Mutating a nanobody against dCTP pyrophosphatase

A tryptophan on one of the target's helices marks this binding site, which mixes aromatic, aliphatic and polar side chains. The target is a dCTP pyrophosphatase from Planctomycetota, possibly a single domain of it, and the binder is a nanobody. Every structure and binding effect described here is predicted by computation, not measured.

Target sequence: MLRELFEKQAELNKRVGFDADKVRENMDLKESGEWLNNYLAAMSSEIEELRDCTYWKHWCKEAREGRRFEIHDLQNARVEVTDMLFFWISLCHCLGLTADDVYNLYQQKLGVNHSRQDNNYSMSEKTEDDNKTVNL

Starting nanobody: EVQLVESGGGLVQAGGSLRLSCAASGSTVSKKFAGWYRQAPGKQRVVVASIGLGDFTKYSNSVKGRFTISRDNAKNTVYLQMNSLKPEDTAVYYCWLLDGATNFYWGQGTQVTVSS

The two are predicted to dock like this:
Amino acid sequence: MLRELFEKQAELNKRVGFDADKVRENMDLKESGEWLNNYLAAMSSEIEELRDCTYWKHWCKEAREGRRFEIHDLQNARVEVTDMLFFWISLCHCLGLTADDVYNLYQQKLGVNHSRQDNNYSMSEKTEDDNKTVNL
Amino acid sequence: EVQLVESGGGLVQAGGSLRLSCAASGSTVSKKFAGWYRQAPGKQRVVVASIGLGDFTKYSNSVKGRFTISRDNAKNTVYLQMNSLKPEDTAVYYCWLLDGATNFYWGQGTQVTVSS
């Protein structure tokens, strides 16, 4: 299922001039970074659209009336969070990641977190070093 | 409902310049992916230039340094400034817009002909 979504997103992104297959074959770190930042801007816009489906502004009338953080447009909120998946997949493509790579990374990091819990680790000990132990 | 209307095409001698315009209605060009394709006779449509949400621009290698994409949010218009035109730039040029994550639109195109 996730593989199909990655494939469909790659075809859509070719229409805007981004070719994920070329990134995976021969990544240019500068060019991939430029695309990554462009898709990050798109993702940030979707995050703000989702936030605006709630009464998050403490100064608005509805927040002052005790409705702060209430979702006032549930249908649009569901669409906006789903739209974030399109841009999230695009970020993965910029980094040369496939659906299988992401699945394997998730499973490896979950196993590391379980091992830290089994060894009585604290969240204050979580570092960037955990990311260096995963194999991609 | 979303409409894109290209203009500014025509006949120009090699080495000349043209500025294409793409006026949008029913959607805004601000903070969206937009760009230009071209289709030469008997060939497939190819990406020429794109502009992203942070006004990040990309160009095909064949036009890099000669073409400049831009937009004017107040006029709701995307532009393609084409300098140092060559006969191989002869094509129908299409404006496109990605509205939201998946809604892809394009116009009817404008002919550019570059004579030697």

Numbering runs sequentially along each chain and follows no antibody scheme. All mutations are in the nanobody, and each round is built on and compared with the template, the best design so far. At the start, CDR2 lies along the target's helix bearing W35 and N38, while CDR3 meets the target's L12, R15, V16, D83, F86 and F87.

1. Q: What does S50R/G52D/L53Q/F104L do to the starting design?
A: It ranks lower. In the template's CDR2, S50 hydrogen-bonds to the target's V16 backbone, G52 grazes its N38, and L53 rests on its A41 and A42. In CDR3, F104 lies against target R15 and V16. The mutant has no reliable binding pose, so crowding or misplaced polarity is only a possible explanation.

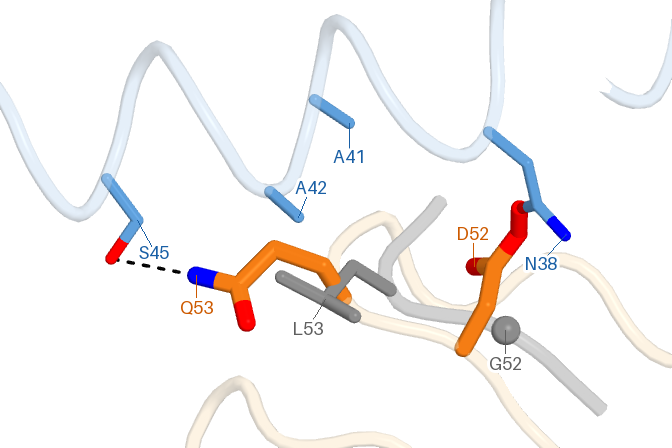
L53Q and G52D near target N38, A41, A42 and S45, with old side chains gray, new ones orange and target residues blue. These views use one predicted model apiece and draw its polar contacts as dashes; a bond that most other predictions lack is treated as absent in the text.

2. Q: How does L53F fare in CDR2?
A: The modelled interface improves. Phenylalanine keeps leucine's contacts with target A41 and A42 and also reaches target F87, although the backbone hydrogen bond to target N38 is absent from this model. The small alanines probably leave room for a broad ring. L53F enters the template.

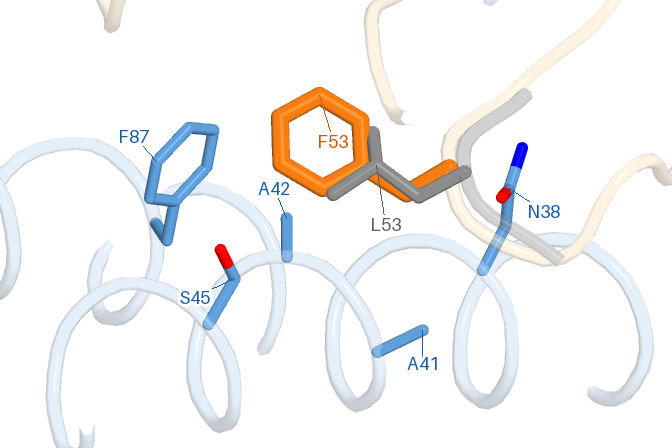
L53F with target N38, A41, A42, S45 and F87.

3. Q: What follows from F56K/T102M?
A: The design ranks far lower. In the template, F56 of CDR2 leans on target N37 and N38, and T102 of CDR3 on target L12 and F86. The mutant cannot be placed with confidence. Trading a flat ring for a flexible, charged chain may be costly, but methionine could also be responsible.

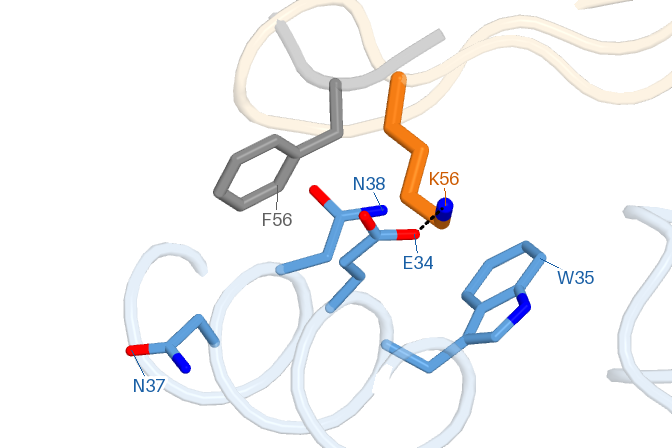
F56K beside target E34, W35, N37 and N38.

4. Q: What is the effect of V29I/G52L/K58W/T102D?
A: It is expected to enhance affinity. In CDR2, L52 lies against target W35 and N38, where glycine only brushed N38. W58 gives up lysine's salt bridge to target E34, stays on W35 and adds G17. D102 keeps target F86 but loses L12, and position 29 in CDR1 makes no lasting contact either way. The nanobody's Y37 and V47 lose their contacts, and its G54 loses a backbone hydrogen bond. Better nonpolar coverage of target W35 plausibly outweighs these losses, though no mutation is isolated. All four carry forward.

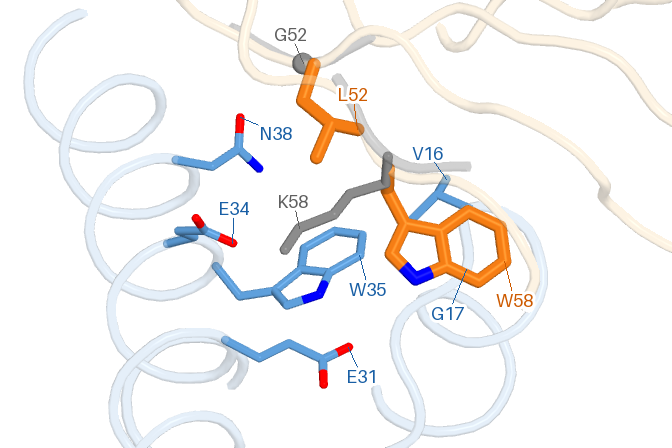
K58W and G52L among target G17, E34, W35 and N38.

5. Q: Where does F33L/F56D rank?
A: Far lower than the template. F33 in CDR1 spans the target's V16, N38, Y39 and A42, and F56 covers its N37 and N38. With both rings gone, no dependable pose emerges. Leucine may underfill the first site, and aspartate may be repelled by nearby target E34.

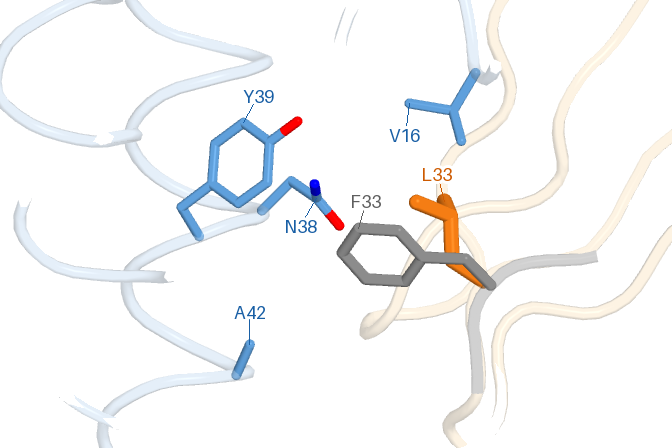
F33L with target V16, N38, Y39 and A42.

6. Q: What happens with F33Y/W96I?
A: The modelled interface deteriorates sharply. Both original rings, F33 and the CDR3 residue W96, touch target V16, and the mutant's placement is too uncertain to read contacts from. Tyrosine may push a hydroxyl into a snug space, while isoleucine offers much less surface than tryptophan.

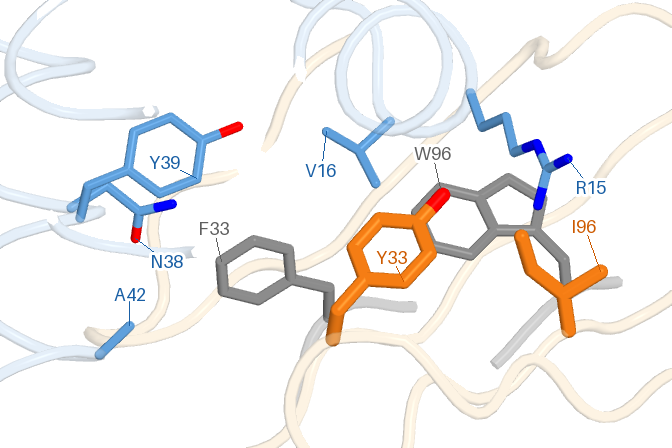
F33Y and W96I around target R15, V16, N38, Y39 and A42.

7. Q: How does F56L/A101G compare with the template?
A: It is predicted to be very harmful. L56 holds target N38 but loses N37. In CDR3, A101 sits against target D83, F86 and F87, whereas glycine only skims L12, D83 and F86. The nanobody's F104 also leaves target L12 and V16, despite new contacts by its V47 and L98. Alanine's methyl may help seat the loop, although F56L could share the blame.

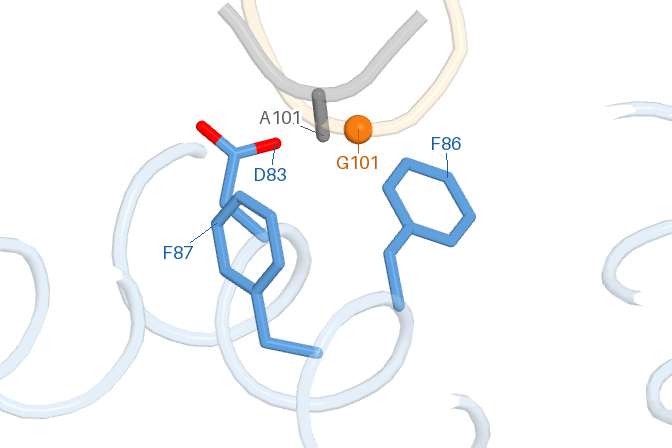
A101G next to target D83, F86 and F87.

8. Q: What does N103L do in CDR3?
A: It is predicted to be harmless, ranking about level with the template. Neither asparagine nor leucine stays in contact with the target, so the extra nonpolar surface apparently has nothing to cover. The template keeps N103.

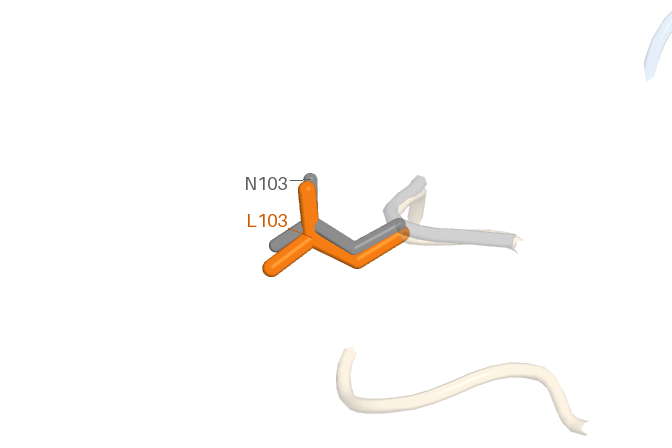
N103L, with no target residue close enough to be drawn.

9. Q: What comes of I29V/F53P/W58K/D102T?
A: The design ranks lower. Three reversions restore the K58 salt bridge to target E34, the T102 contact with target L12, and the interactions of nanobody Y37, V47 and G54. Position 29 stays out of contact. In this template F53 covers target A41, A42 and S45 and makes a backbone hydrogen bond to N38, but proline only grazes N38, A41 and A42. Its small ring and lack of a backbone NH may explain the drop, as may losing W58.

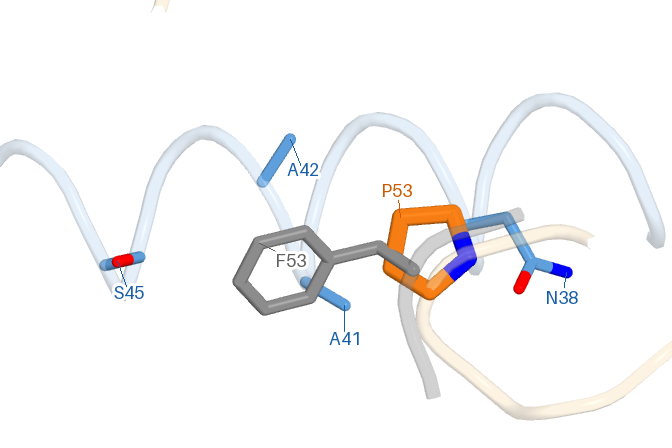
F53P facing target N38, A41, A42 and S45.

10. Q: What is predicted for F33W/F53Y/D102E/F104L?
A: A large reduction in modelled affinity. The mutations enlarge the rings that meet at target A42, lengthen the acid on target F86, and shrink the side chain covering target L12, R15 and V16. No trustworthy pose remains. Chemically similar replacements may still fit badly, though these four cannot be separated.

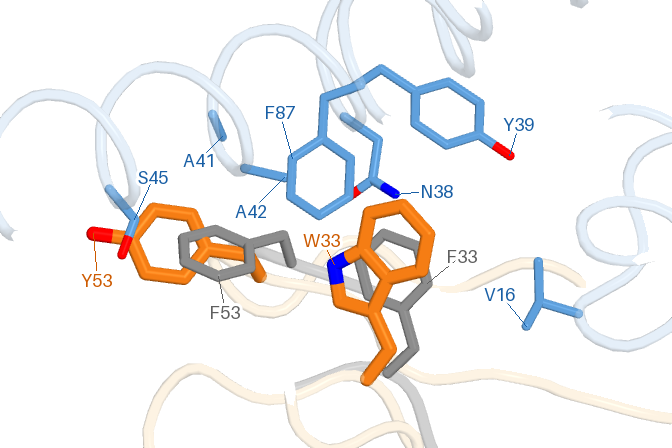
F33W and F53Y with target V16, N38, Y39, A41, A42 and F87.

11. Q: How does S50G fare on its own?
A: It ranks far lower. Serine hydrogen-bonds to the backbone of target V16, and glycine makes no stable contact. This small polar group therefore appears to be an anchor, though glycine's flexibility could add to the cost.

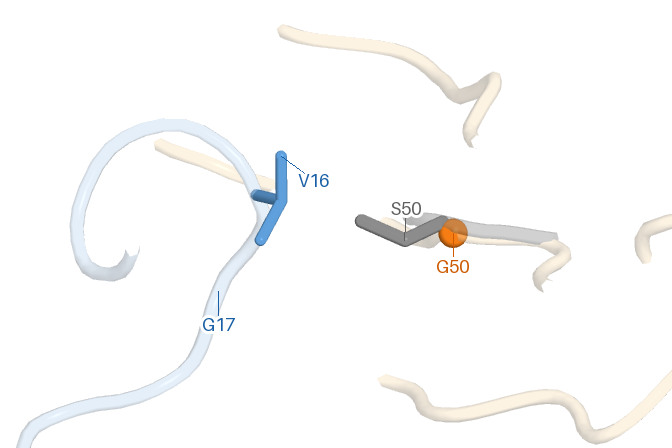
S50G beside target V16 and G17.

12. Q: What about S50G/L52K/F56L/L98I?
A: The modelled interface deteriorates severely, and no convincing pose is found. Besides removing the serine hydrogen bond, the set puts a charge where L52 meets target W35 and N38, and takes the F56 ring off target N37 and N38. L98 in CDR3 has only glancing contact with target L12 and V16. Since S50G alone ranks far lower, little can be concluded about the others.

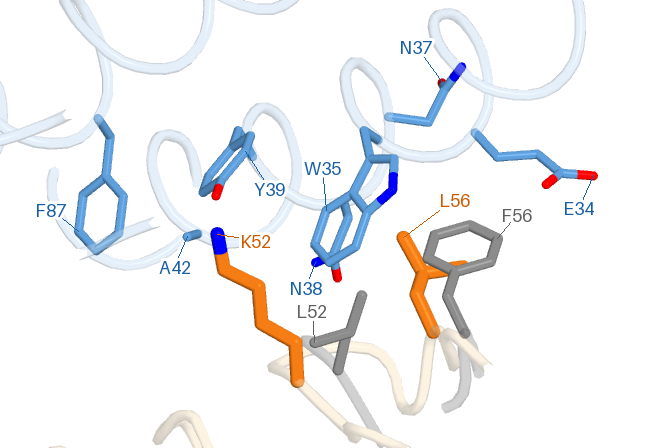
L52K and F56L near target E34, W35, N37, N38 and Y39.

13. Q: What does F33Y/L52I do?
A: It is expected to reduce affinity greatly. I52 keeps leucine's contacts with target W35 and N38. Y33 retains target V16 and Y39 but trades N38 and A42 for F87. The nanobody's L98 gains target L12, but its F53 loses A41 and the hydrogen bond to N38, and its A101 loses D83. The shifted ring suggests that the hydroxyl fits poorly, although isoleucine's branching may contribute.

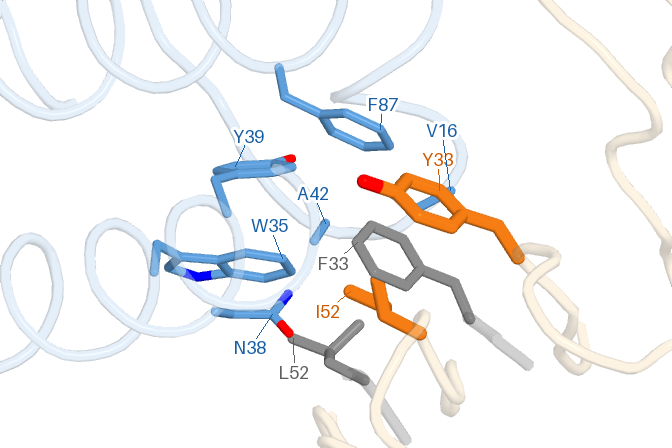
F33Y and L52I with target V16, W35, N38, Y39, A42 and F87.

14. Q: What happens when F53L is made in the current template?
A: The design ranks far lower. Leucine still touches target A41 and A42, but loses S45 and the backbone hydrogen bond to N38. The nanobody's A101 also comes away from target D83 and F87. This agrees with round 2 and suggests that the ring helps position CDR3 as well.

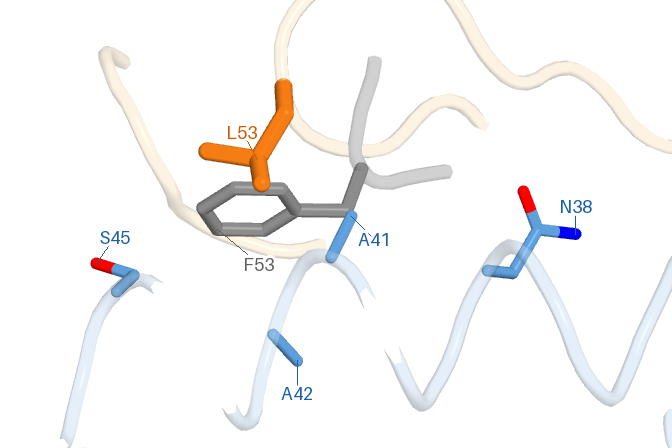
F53L against target N38, A41, A42 and S45.

15. Q: How does F104W fare in CDR3?
A: It is predicted to be strongly harmful. Tryptophan keeps target R15 and V16 but misses L12, and the nanobody's A101 loses target F87. New contacts from its Y37 to target R15 and its F56 to target E34 do not compensate. The larger ring probably unsettles CDR3.

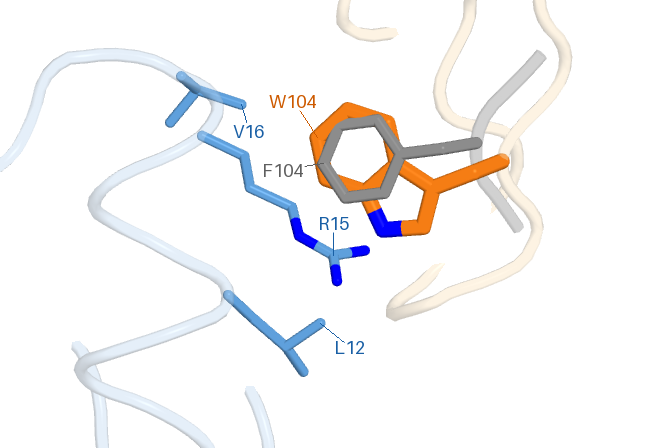
F104W with target L12, R15 and V16.

16. Q: What is the effect of G54F/D99V?
A: The design ranks higher. In CDR2, F54 reaches target N37 and A41, where glycine has no lasting contact. The nanobody's F56 gains target E34 and W35 and its V47 gains R15, while its F53 loses S45. Position 99 in CDR3 stays clear of the target with either residue. Wider coverage of the helix is the likelier cause, but removing the aspartate could help indirectly. Both mutations join the template.

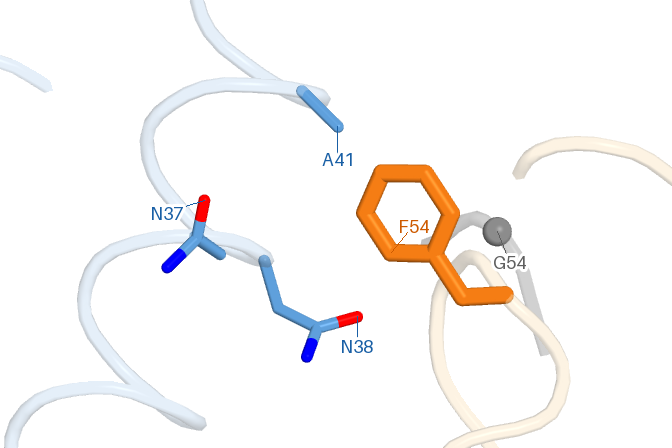
G54F alongside target N37, N38 and A41.

17. Q: Where does F54M/F56Y/D102N/F104R rank?
A: Lower than the template. M54 keeps target N37 and A41 and adds contact and a backbone hydrogen bond with N38. N102 stays on target F86 and removes a negative charge near target D83. However, Y56 keeps only target E34, losing W35 and N38, and R104 leaves target L12 and V16 while placing a positive charge beside R15. The nanobody's V47 gains target V16 as its F33 loses it, and its F53 regains S45. Lost packing and the new repulsion probably outweigh the gains.

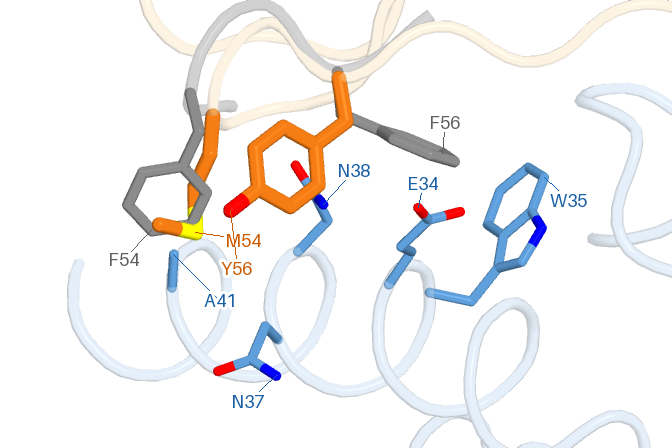
F54M and F56Y with target E34, W35, N37, N38 and A41.

18. Q: What does F54L do?
A: The ranking is essentially unchanged. Leucine keeps target N37 and A41, and adds packing and a backbone hydrogen bond with N38. The nanobody's F53 regains target S45, while its F56 loses W35 and N38. These shifts seem to cancel, suggesting that position 54 does not need a ring. The template keeps F54.

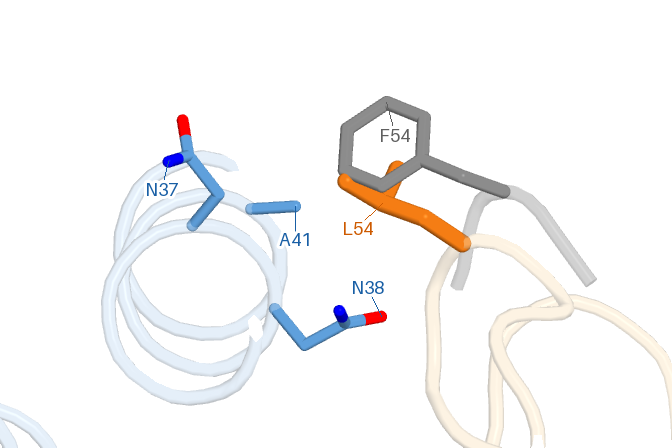
F54L beside target N37, N38 and A41.

The best design overall is the one from round 16, carrying V29I/G52L/L53F/G54F/K58W/D99V/T102D. It ranks far higher than the start, and its interface is predicted with confidence.

Final nanobody: EVQLVESGGGLVQAGGSLRLSCAASGSTISKKFAGWYRQAPGKQRVVVASILFFDFTWYSNSVKGRFTISRDNAKNTVYLQMNSLKPEDTAVYYCWLLVGADNFYWGQGTQVTVSS

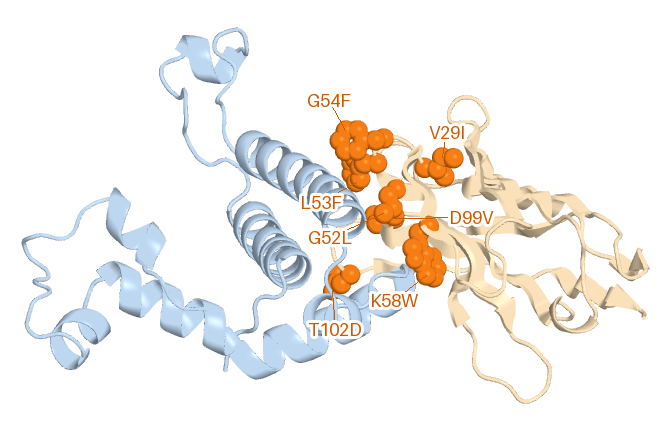
The whole final complex, with the target pale blue, the nanobody pale orange and the side chains that differ from the start as orange spheres.

For this target, the predictions favor a nonpolar, largely aromatic CDR2 along the helix from target E34 to A42. Phenylalanine at nanobody position 53, over target A41 and A42, has the most direct support, and position 54 accepts phenylalanine or leucine. The nanobody's L52, F56 and W58 surround target W35, with W58 also hydrogen-bonding to the target's G17 backbone in the final model, though none of these is tested alone.

Around target V16, the predictions favor serine at nanobody position 50 for its hydrogen bond, and phenylalanine at 104, which also covers target L12 and R15. The nanobody's F33, W96 and A101 are best retained too, with the caveat that their replacements all come alongside other mutations. Its D102 is tolerated on target F86 despite the nearby D83, but is not shown to help.

The models argue against glycine at nanobody position 50, leucine at 53 and tryptophan at 104. More tentatively, they disfavor any change to its F33 or F56 and a positive charge beside target R15. Added nonpolar surface seems most useful where it meets the target's helix, and brings no predicted gain at nanobody position 103, which stays out of contact.